# A nanobody and a DUF5655 domain-containing protein

Our target is a DUF5655 domain-containing protein from Actinomycetes: MSDAREWTVEDHLTGAAPEHVALCRRVEELLLGMGDVHRSVSRTTITFVGTRRGFAGARPTSRGVRGYLDLTRTLPDDPRVTNVSPYTARLFVHQYLLRDETDLDDTFVGWLREAHAVGQGAHLRRPADPGARP

Our starting nanobody, numbered sequentially along the chain, is: QLQLQESGPGLVKPSETLSLTCTVSGGSIIDEYAFWSWIRQPPGKGLEWIGHIFYSGGPFYNPSLKNRVTISVDTSKNQFSLKLSSVTAADTAVYYCARIDVGFQDIDSRGQGTLVTVSS

Here is the predicted structure of the unmutated complex.
Amino acid sequence: MSDAREWTVEDHLTGAAPEHVALCRRVEELLLGMGDVHRSVSRTTITFVGTRRGFAGARPTSRGVRGYLDLTRTLPDDPRVTNVSPYTARLFVHQYLLRDETDLDDTFVGWLREAHAVGQGAHLRRPADPGARP
Amino acid sequence: QLQLQESGPGLVKPSETLSLTCTVSGGSIIDEYAFWSWIRQPPGKGLEWIGHIFYSGGPFYNPSLKNRVTISVDTSKNQFSLKLSSVTAADTAVYYCARIDVGFQDIDSRGQGTLVTVSS
Repeated sequence: MSDAREWTVEDHLTGAAPEHVALCRRVEELLLGMGDVHRSVSRTTITFVGTRRGFAGARPTSRGVRGYLDLTRTLPDDPRVTNVSPYTARLFVHQYLLRDETDLDDTFVGWLREAHAVGQGAHLRRPADPGARP
Repeated sequence: QLQLQESGPGLVKPSETLSLTCTVSGGSIIDEYAFWSWIRQPPGKGLEWIGHIFYSGGPFYNPSLKNRVTISVDTSKNQFSLKLSSVTAADTAVYYCARIDVGFQDIDSRGQGTLVTVSS
């Protein structure tokens, strides 16, 4: 593909199997519903961006929905997690594959919420914000 | 426009260390969304990922090469490097440096490549 035009969400979804498109839209709905999230779309990725940084991605493939999550910890062994790479002192990028809707369970949604917190910059804050003093 | 250029010796003797440098121009190596990566293609074979590094450190290596590979970054020179120790003829390949998106880890920019031959 050598087309240089601006990519959209629909461009990533074109030609994918209907069940994988639907699953990808479900992930998108969950992430957008967590608040203060927007999409950044490129030729190869749909990235979900919080108030501080990008934190997750999703796209449909022939095998299911492939994506990634930026987390402050490594996840335990789980067949949905296909790779983990450290890249900052506090962050580990996890690649995932969801084969069907049963993979999008409460555990995975919890991981999406952890990634959203990274998108909001919560990993950079101390538990007690040193705000104004009387 | 981001550009990557490999440099280093094209001929390395068996048992010695292959050493390459990638110079990044048209953009900064200090990039929150990039892994700086080394990839190679032996003659007649597919691409093999060697490893990558984030600009602040934290290298991650192909397990099959891990014992012989060091990747490092020099942010002051906008460069990153590869050292592959104890080379044999099997390490003869075209070596590429690349920018890989942190998330999906797809290659989004790559150098032209440099042939490194391991030979007496």

Every structure and change in binding here is computed, not measured.

## The loops facing target Tyr87 and Arg59

We begin with Gly57Val, in the binder's CDR2, and this mutant is predicted to bind far more loosely than the starting design, our template. The glycine only grazes target Tyr87, and with valine there is no reliable pose. Perhaps the loop needs a backbone shape that a branched residue resists.

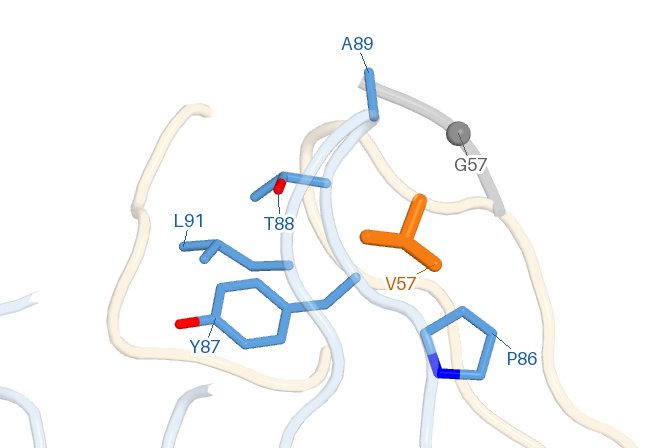
Gly57Val is laid onto the template's pose near target Pro86, Tyr87 and Thr88, with the old side chain gray, the new one orange and target residues blue. Here and below, any dashes link polar atoms that lie close in one sampled model; the discussion ignores those that don't recur across predictions.

Over in CDR3, Asp106Tyr is expected to hinder binding. The aspartate forms a salt bridge with target Arg59, which a neutral ring cannot reproduce. That is a plausible cost, though the mutant's placement is uncertain.

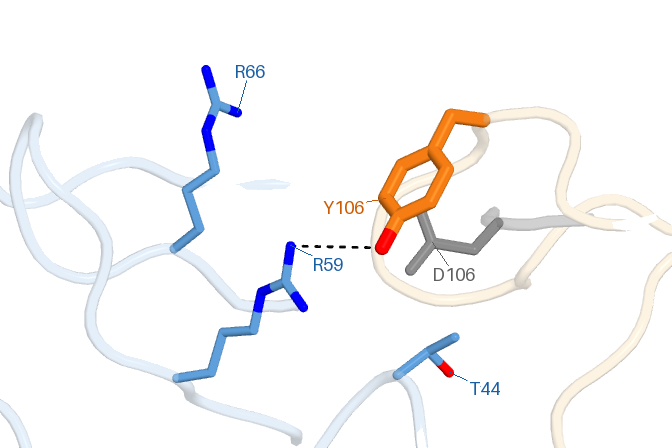
Asp106Tyr appears with target Thr44, Arg59 and Arg66.

What about Asp106Asn? On its own, it too appears to disfavor binding in the model. Asparagine keeps roughly the size of aspartate but drops the charge, so even without a dependable pose, we can suspect that charge is what matters opposite target Arg59.

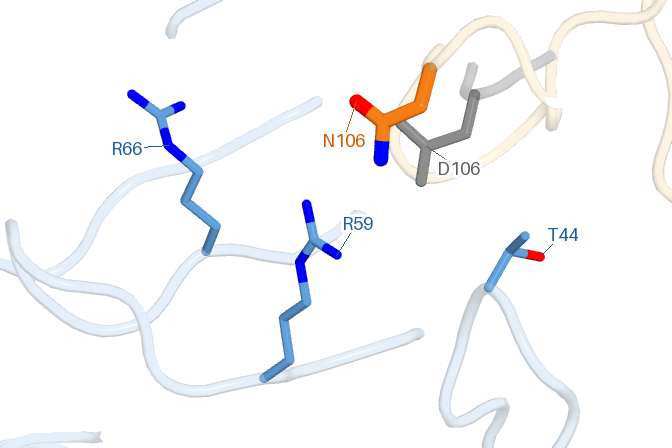
Asp106Asn is shown beside target Thr44, Arg59 and Arg66.

With Phe104Thr, the binder is predicted to hold the target far more loosely. This CDR3 phenylalanine lies against target Thr45, Gly57, Ala58, Arg59, Arg66, Gly67 and Tyr68, with backbone hydrogen bonds to Arg66 and Gln95. The target's glycines and alanine presumably leave a hollow that a ring fills and threonine cannot. The mutant finds no convincing position.

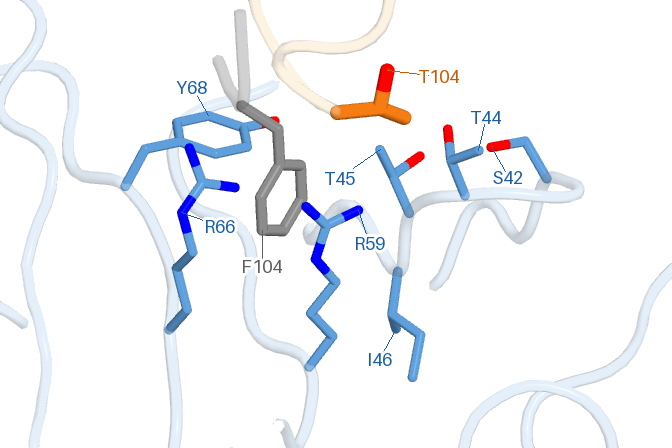
Phe104Thr is overlaid on the template's pose near target Thr45, Arg59, Arg66 and Tyr68.

## The rim of the interface

For this binder, Asp101Tyr greatly hinders predicted binding. This CDR3 aspartate has no lasting contact with the target, and the mutant cannot be placed reliably, so contacts do not explain the loss. The aspartate may help shape its own loop.

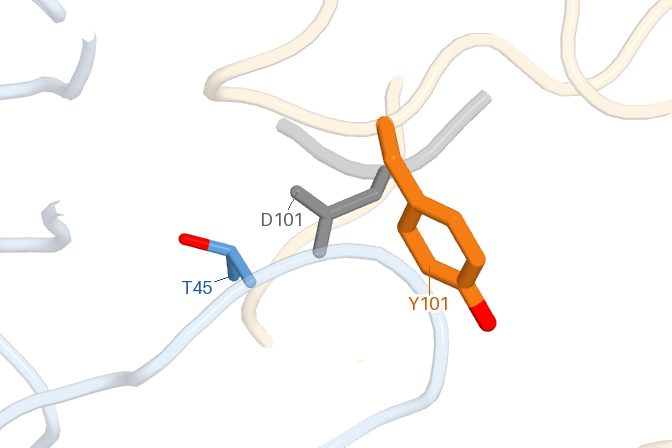
Asp101Tyr is drawn with target Thr45.

Taken alone, Tyr33Gln in CDR1 appears to disfavor binding strongly in the model. The tyrosine only brushes target Arg53 and Gly54, and the mutant's pose is unresolved. Such light contact hardly accounts for the drop, though the ring might brace neighboring loops.

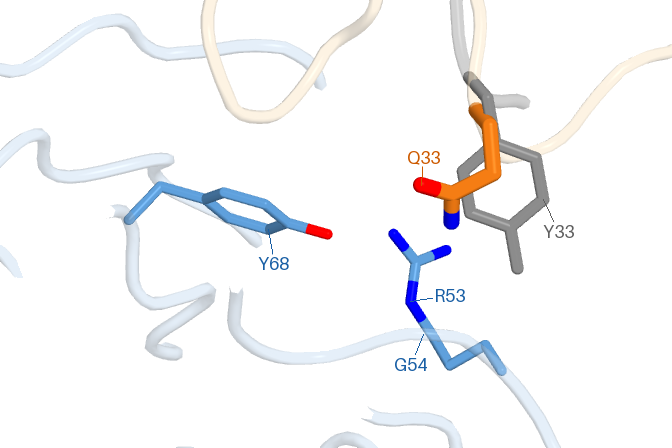
Tyr33Gln appears with target Arg53, Gly54 and Tyr68.

Back in CDR2, the Gly57Thr mutant is predicted to bind more loosely, so the starting design remains our template. We cannot tell what replaces the glycine's faint contact with target Tyr87. Threonine costs less than valine, but both branch close to the backbone, which fits a position short of room or reliant on glycine's flexibility.

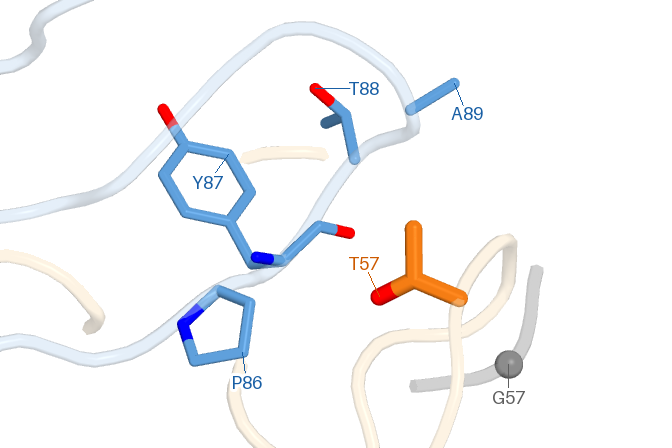
Gly57Thr is laid onto the template's pose beside target Pro86, Tyr87, Thr88 and Ala89.

## Around target Tyr68, Tyr87 and Val93

In CDR3, Val102Tyr is predicted to help binding greatly. Valine rests against target Tyr87 and Val93. Tyrosine keeps both, extends to target Tyr68 and Asp70, and hydrogen bonds to that aspartate. A long ring with a polar tip seems well suited to a nonpolar patch with a carboxylate at its far end. This mutant becomes the template.

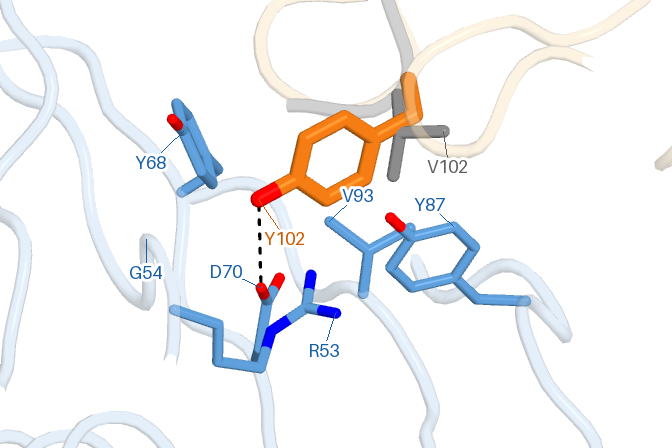
Val102Tyr is shown among target Tyr68, Asp70, Tyr87 and Val93.

By itself, Phe54His in CDR2 appears binding-neutral in the model. Phenylalanine touches target Tyr87 and Thr88, while the smaller histidine keeps only Tyr87. Elsewhere, binder Glu32 gains a salt bridge to target Arg53, and binder Tyr33 a hydrogen bond to the backbone of target Gly54. Meanwhile, binder Phe104 loses target Gly57, and binder Asp106 loses a salt bridge that this template makes to target Arg66. The changes may cancel, and we keep the template.

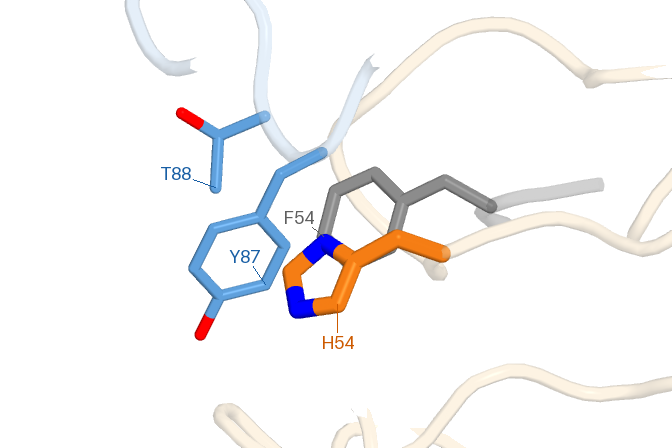
Phe54His is drawn beside target Tyr87 and Thr88.

Now two swaps together, Phe35Ile and Asp106Glu, which are expected to hinder binding severely. In CDR1, Phe35 lies against target Ser85, Tyr87 and Val93, while binder Asp106 pairs with target Arg59 and Arg66. Isoleucine gives up the flat ring, and glutamate moves the charge outward. With no trustworthy pose and neither swap tried alone, we cannot divide the blame.

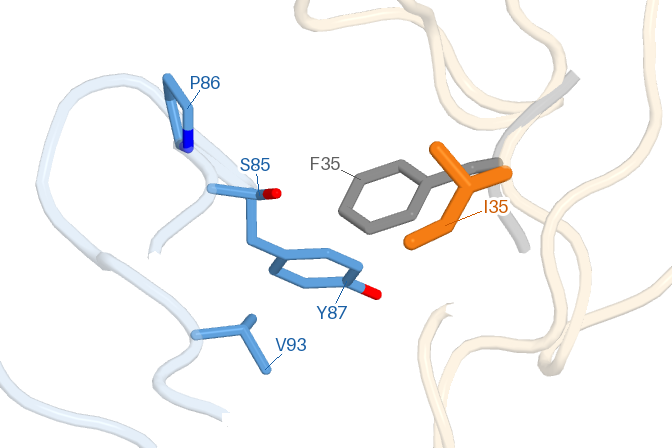
Phe35Ile appears with target Ser85, Pro86, Tyr87 and Val93.

As for Phe60Glu with Phe104Gln, this mutant is predicted to bind far more loosely. In CDR2, Phe60 covers target Val84, Ser85 and Pro86, while binder Phe104 occupies the patch around target Gly57 and Gly67. Both rings give way to flexible polar chains, and no clear pose emerges. Lost packing is a likely cause, at either site or both.

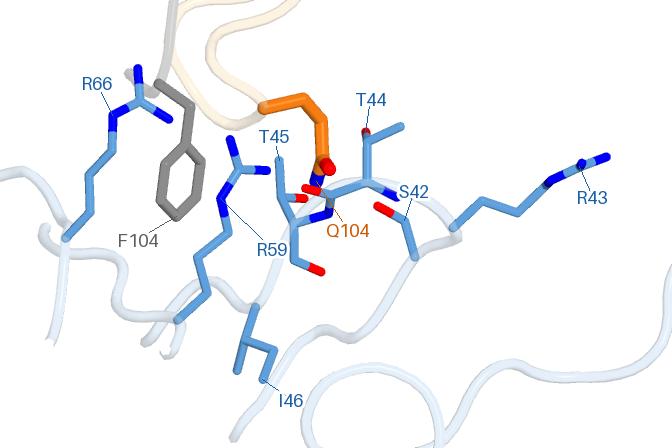
Phe104Gln is overlaid on the template's pose near target Thr45, Ile46, Arg59 and Arg66.

Taken as a pair, Phe60Ile and Asp106Thr appear to disfavor modelled binding strongly. Isoleucine retains only target Pro86, and threonine loses both salt bridges. Binder Phe104 also loses target Gly57 and its backbone hydrogen bond to target Arg66, and binder Glu32 loses its backbone bond to target Tyr87. New contacts from binder Tyr33 to target Arg53 and Gly54 apparently cannot compensate.

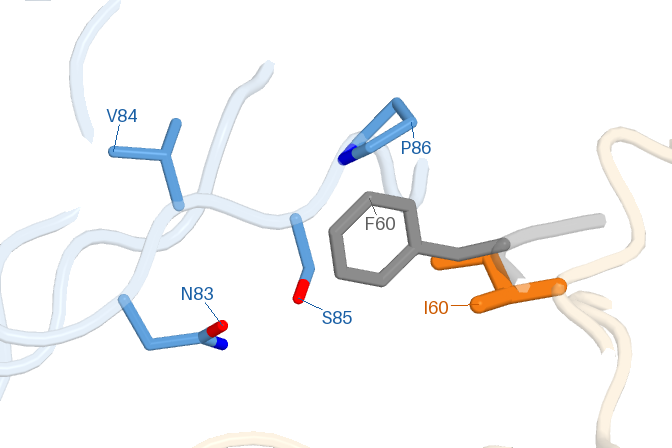
Phe60Ile is shown with target Asn83, Val84, Ser85 and Pro86.

With Gly103Ala, predicted binding is far looser. This CDR3 glycine sits between binder Tyr102 and Phe104, just skimming target Tyr68, Val93 and Gln95. The mutant has no reliable pose, but we might infer that even a methyl group crowds the surface or bends the backbone carrying those two rings.

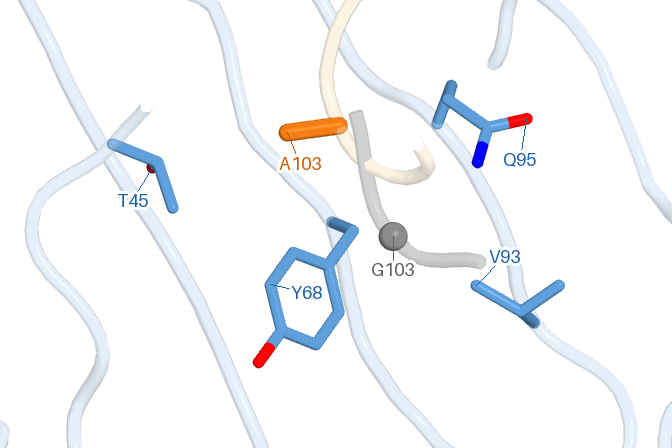
Gly103Ala appears among target Thr45, Tyr68, Val93 and Gln95.

## Along target Pro86 to Ala89, and across to Asp70

For this binder, Gly58Ile in CDR2 helps predicted binding. Glycine scarcely reaches target Pro86, whereas isoleucine settles against target Thr88. Binder Tyr33 also gains a hydrogen bond to the backbone of target Gly54. The added nonpolar surface probably contributes, and we carry Ile58 into the template alongside Tyr102.

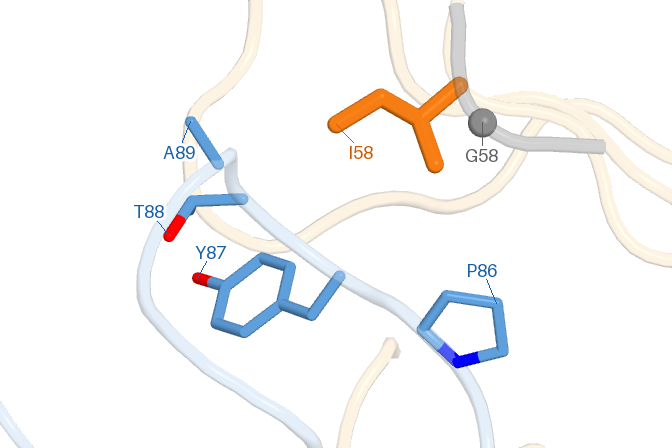
Gly58Ile is drawn with target Pro86, Tyr87, Thr88 and Ala89.

On its own, the reverse swap Tyr102Val appears to disfavor binding sharply in the model. Valine gives up target Tyr68, Asp70 and Tyr87 and hardly meets Val93. Binder Phe35 picks up target Ser85, but binder Glu32 loses its backbone hydrogen bond to target Tyr87. Tyrosine's reach seems to matter here too, so it stays.

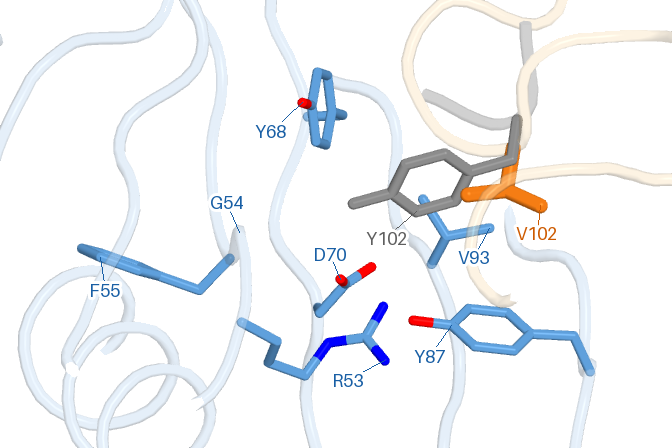
Tyr102Val is shown among target Tyr68, Asp70, Tyr87 and Val93.

Combine Phe54His with Phe60Asn, and the binder is predicted to bind more tightly. Each new residue actually touches less: His54 keeps target Tyr87 but loses Thr88, and Asn60 keeps target Pro86 but loses Val84 and Ser85. Binder Ile58, however, gains target Tyr87 and Ala89, so perhaps smaller neighbors let it nestle closer. Phe54His was neutral on an earlier template and Phe60Asn is untested alone, so the credit goes to the pair. Both enter the template.

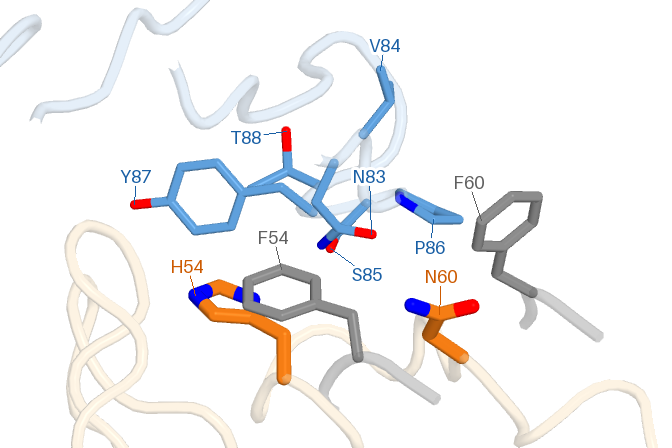
Phe60Asn and Phe54His appear along target residues Asn83 to Thr88.

## The interface as a whole

Our best design carries Phe54His, Gly58Ile, Phe60Asn and Val102Tyr, and is predicted to bind far better than the start, with a confidently modelled interface. Its sequence is: QLQLQESGPGLVKPSETLSLTCTVSGGSIIDEYAFWSWIRQPPGKGLEWIGHIHYSGIPNYNPSLKNRVTISVDTSKNQFSLKLSSVTAADTAVYYCARIDYGFQDIDSRGQGTLVTVSS

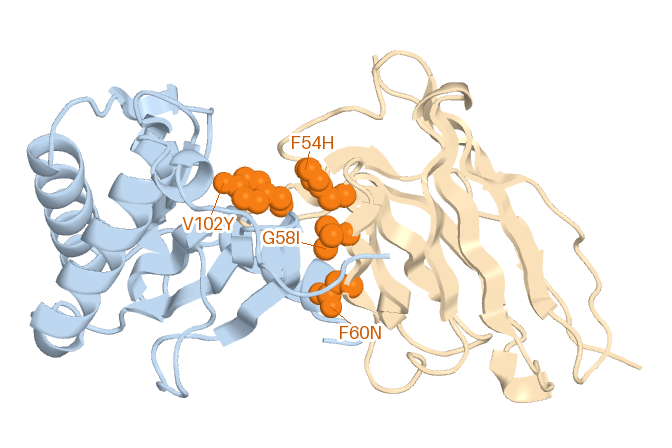
The whole complex shows the target in pale blue and the binder in pale orange, with side chains that differ from the start as orange spheres.

So what does this target want? The predictions favor a CDR3 that lays two aromatic rings on the target's strands, with a glycine between them. Binder Tyr102 spans target Tyr68, Tyr87 and Val93 and hydrogen bonds to Asp70, while binder Phe104 covers the patch around target Gly57 and Gly67. Beside them, binder Asp106 offers a negative charge to target Arg59.

Along target Pro86 to Ala89, the predictions favor a nonpolar isoleucine at binder position 58, accompanied by His54 and Asn60 together. From CDR1, the ring of Phe35 adds packing against target Tyr87 and Val93, though its contribution is never isolated.

In the binder, they argue against shrinking either CDR3 ring, removing the charge at 106, putting branched residues at 57, or adding even a methyl at 103. They also favor keeping Tyr33 and Asp101, a reminder that a residue with little target contact can still be costly to replace.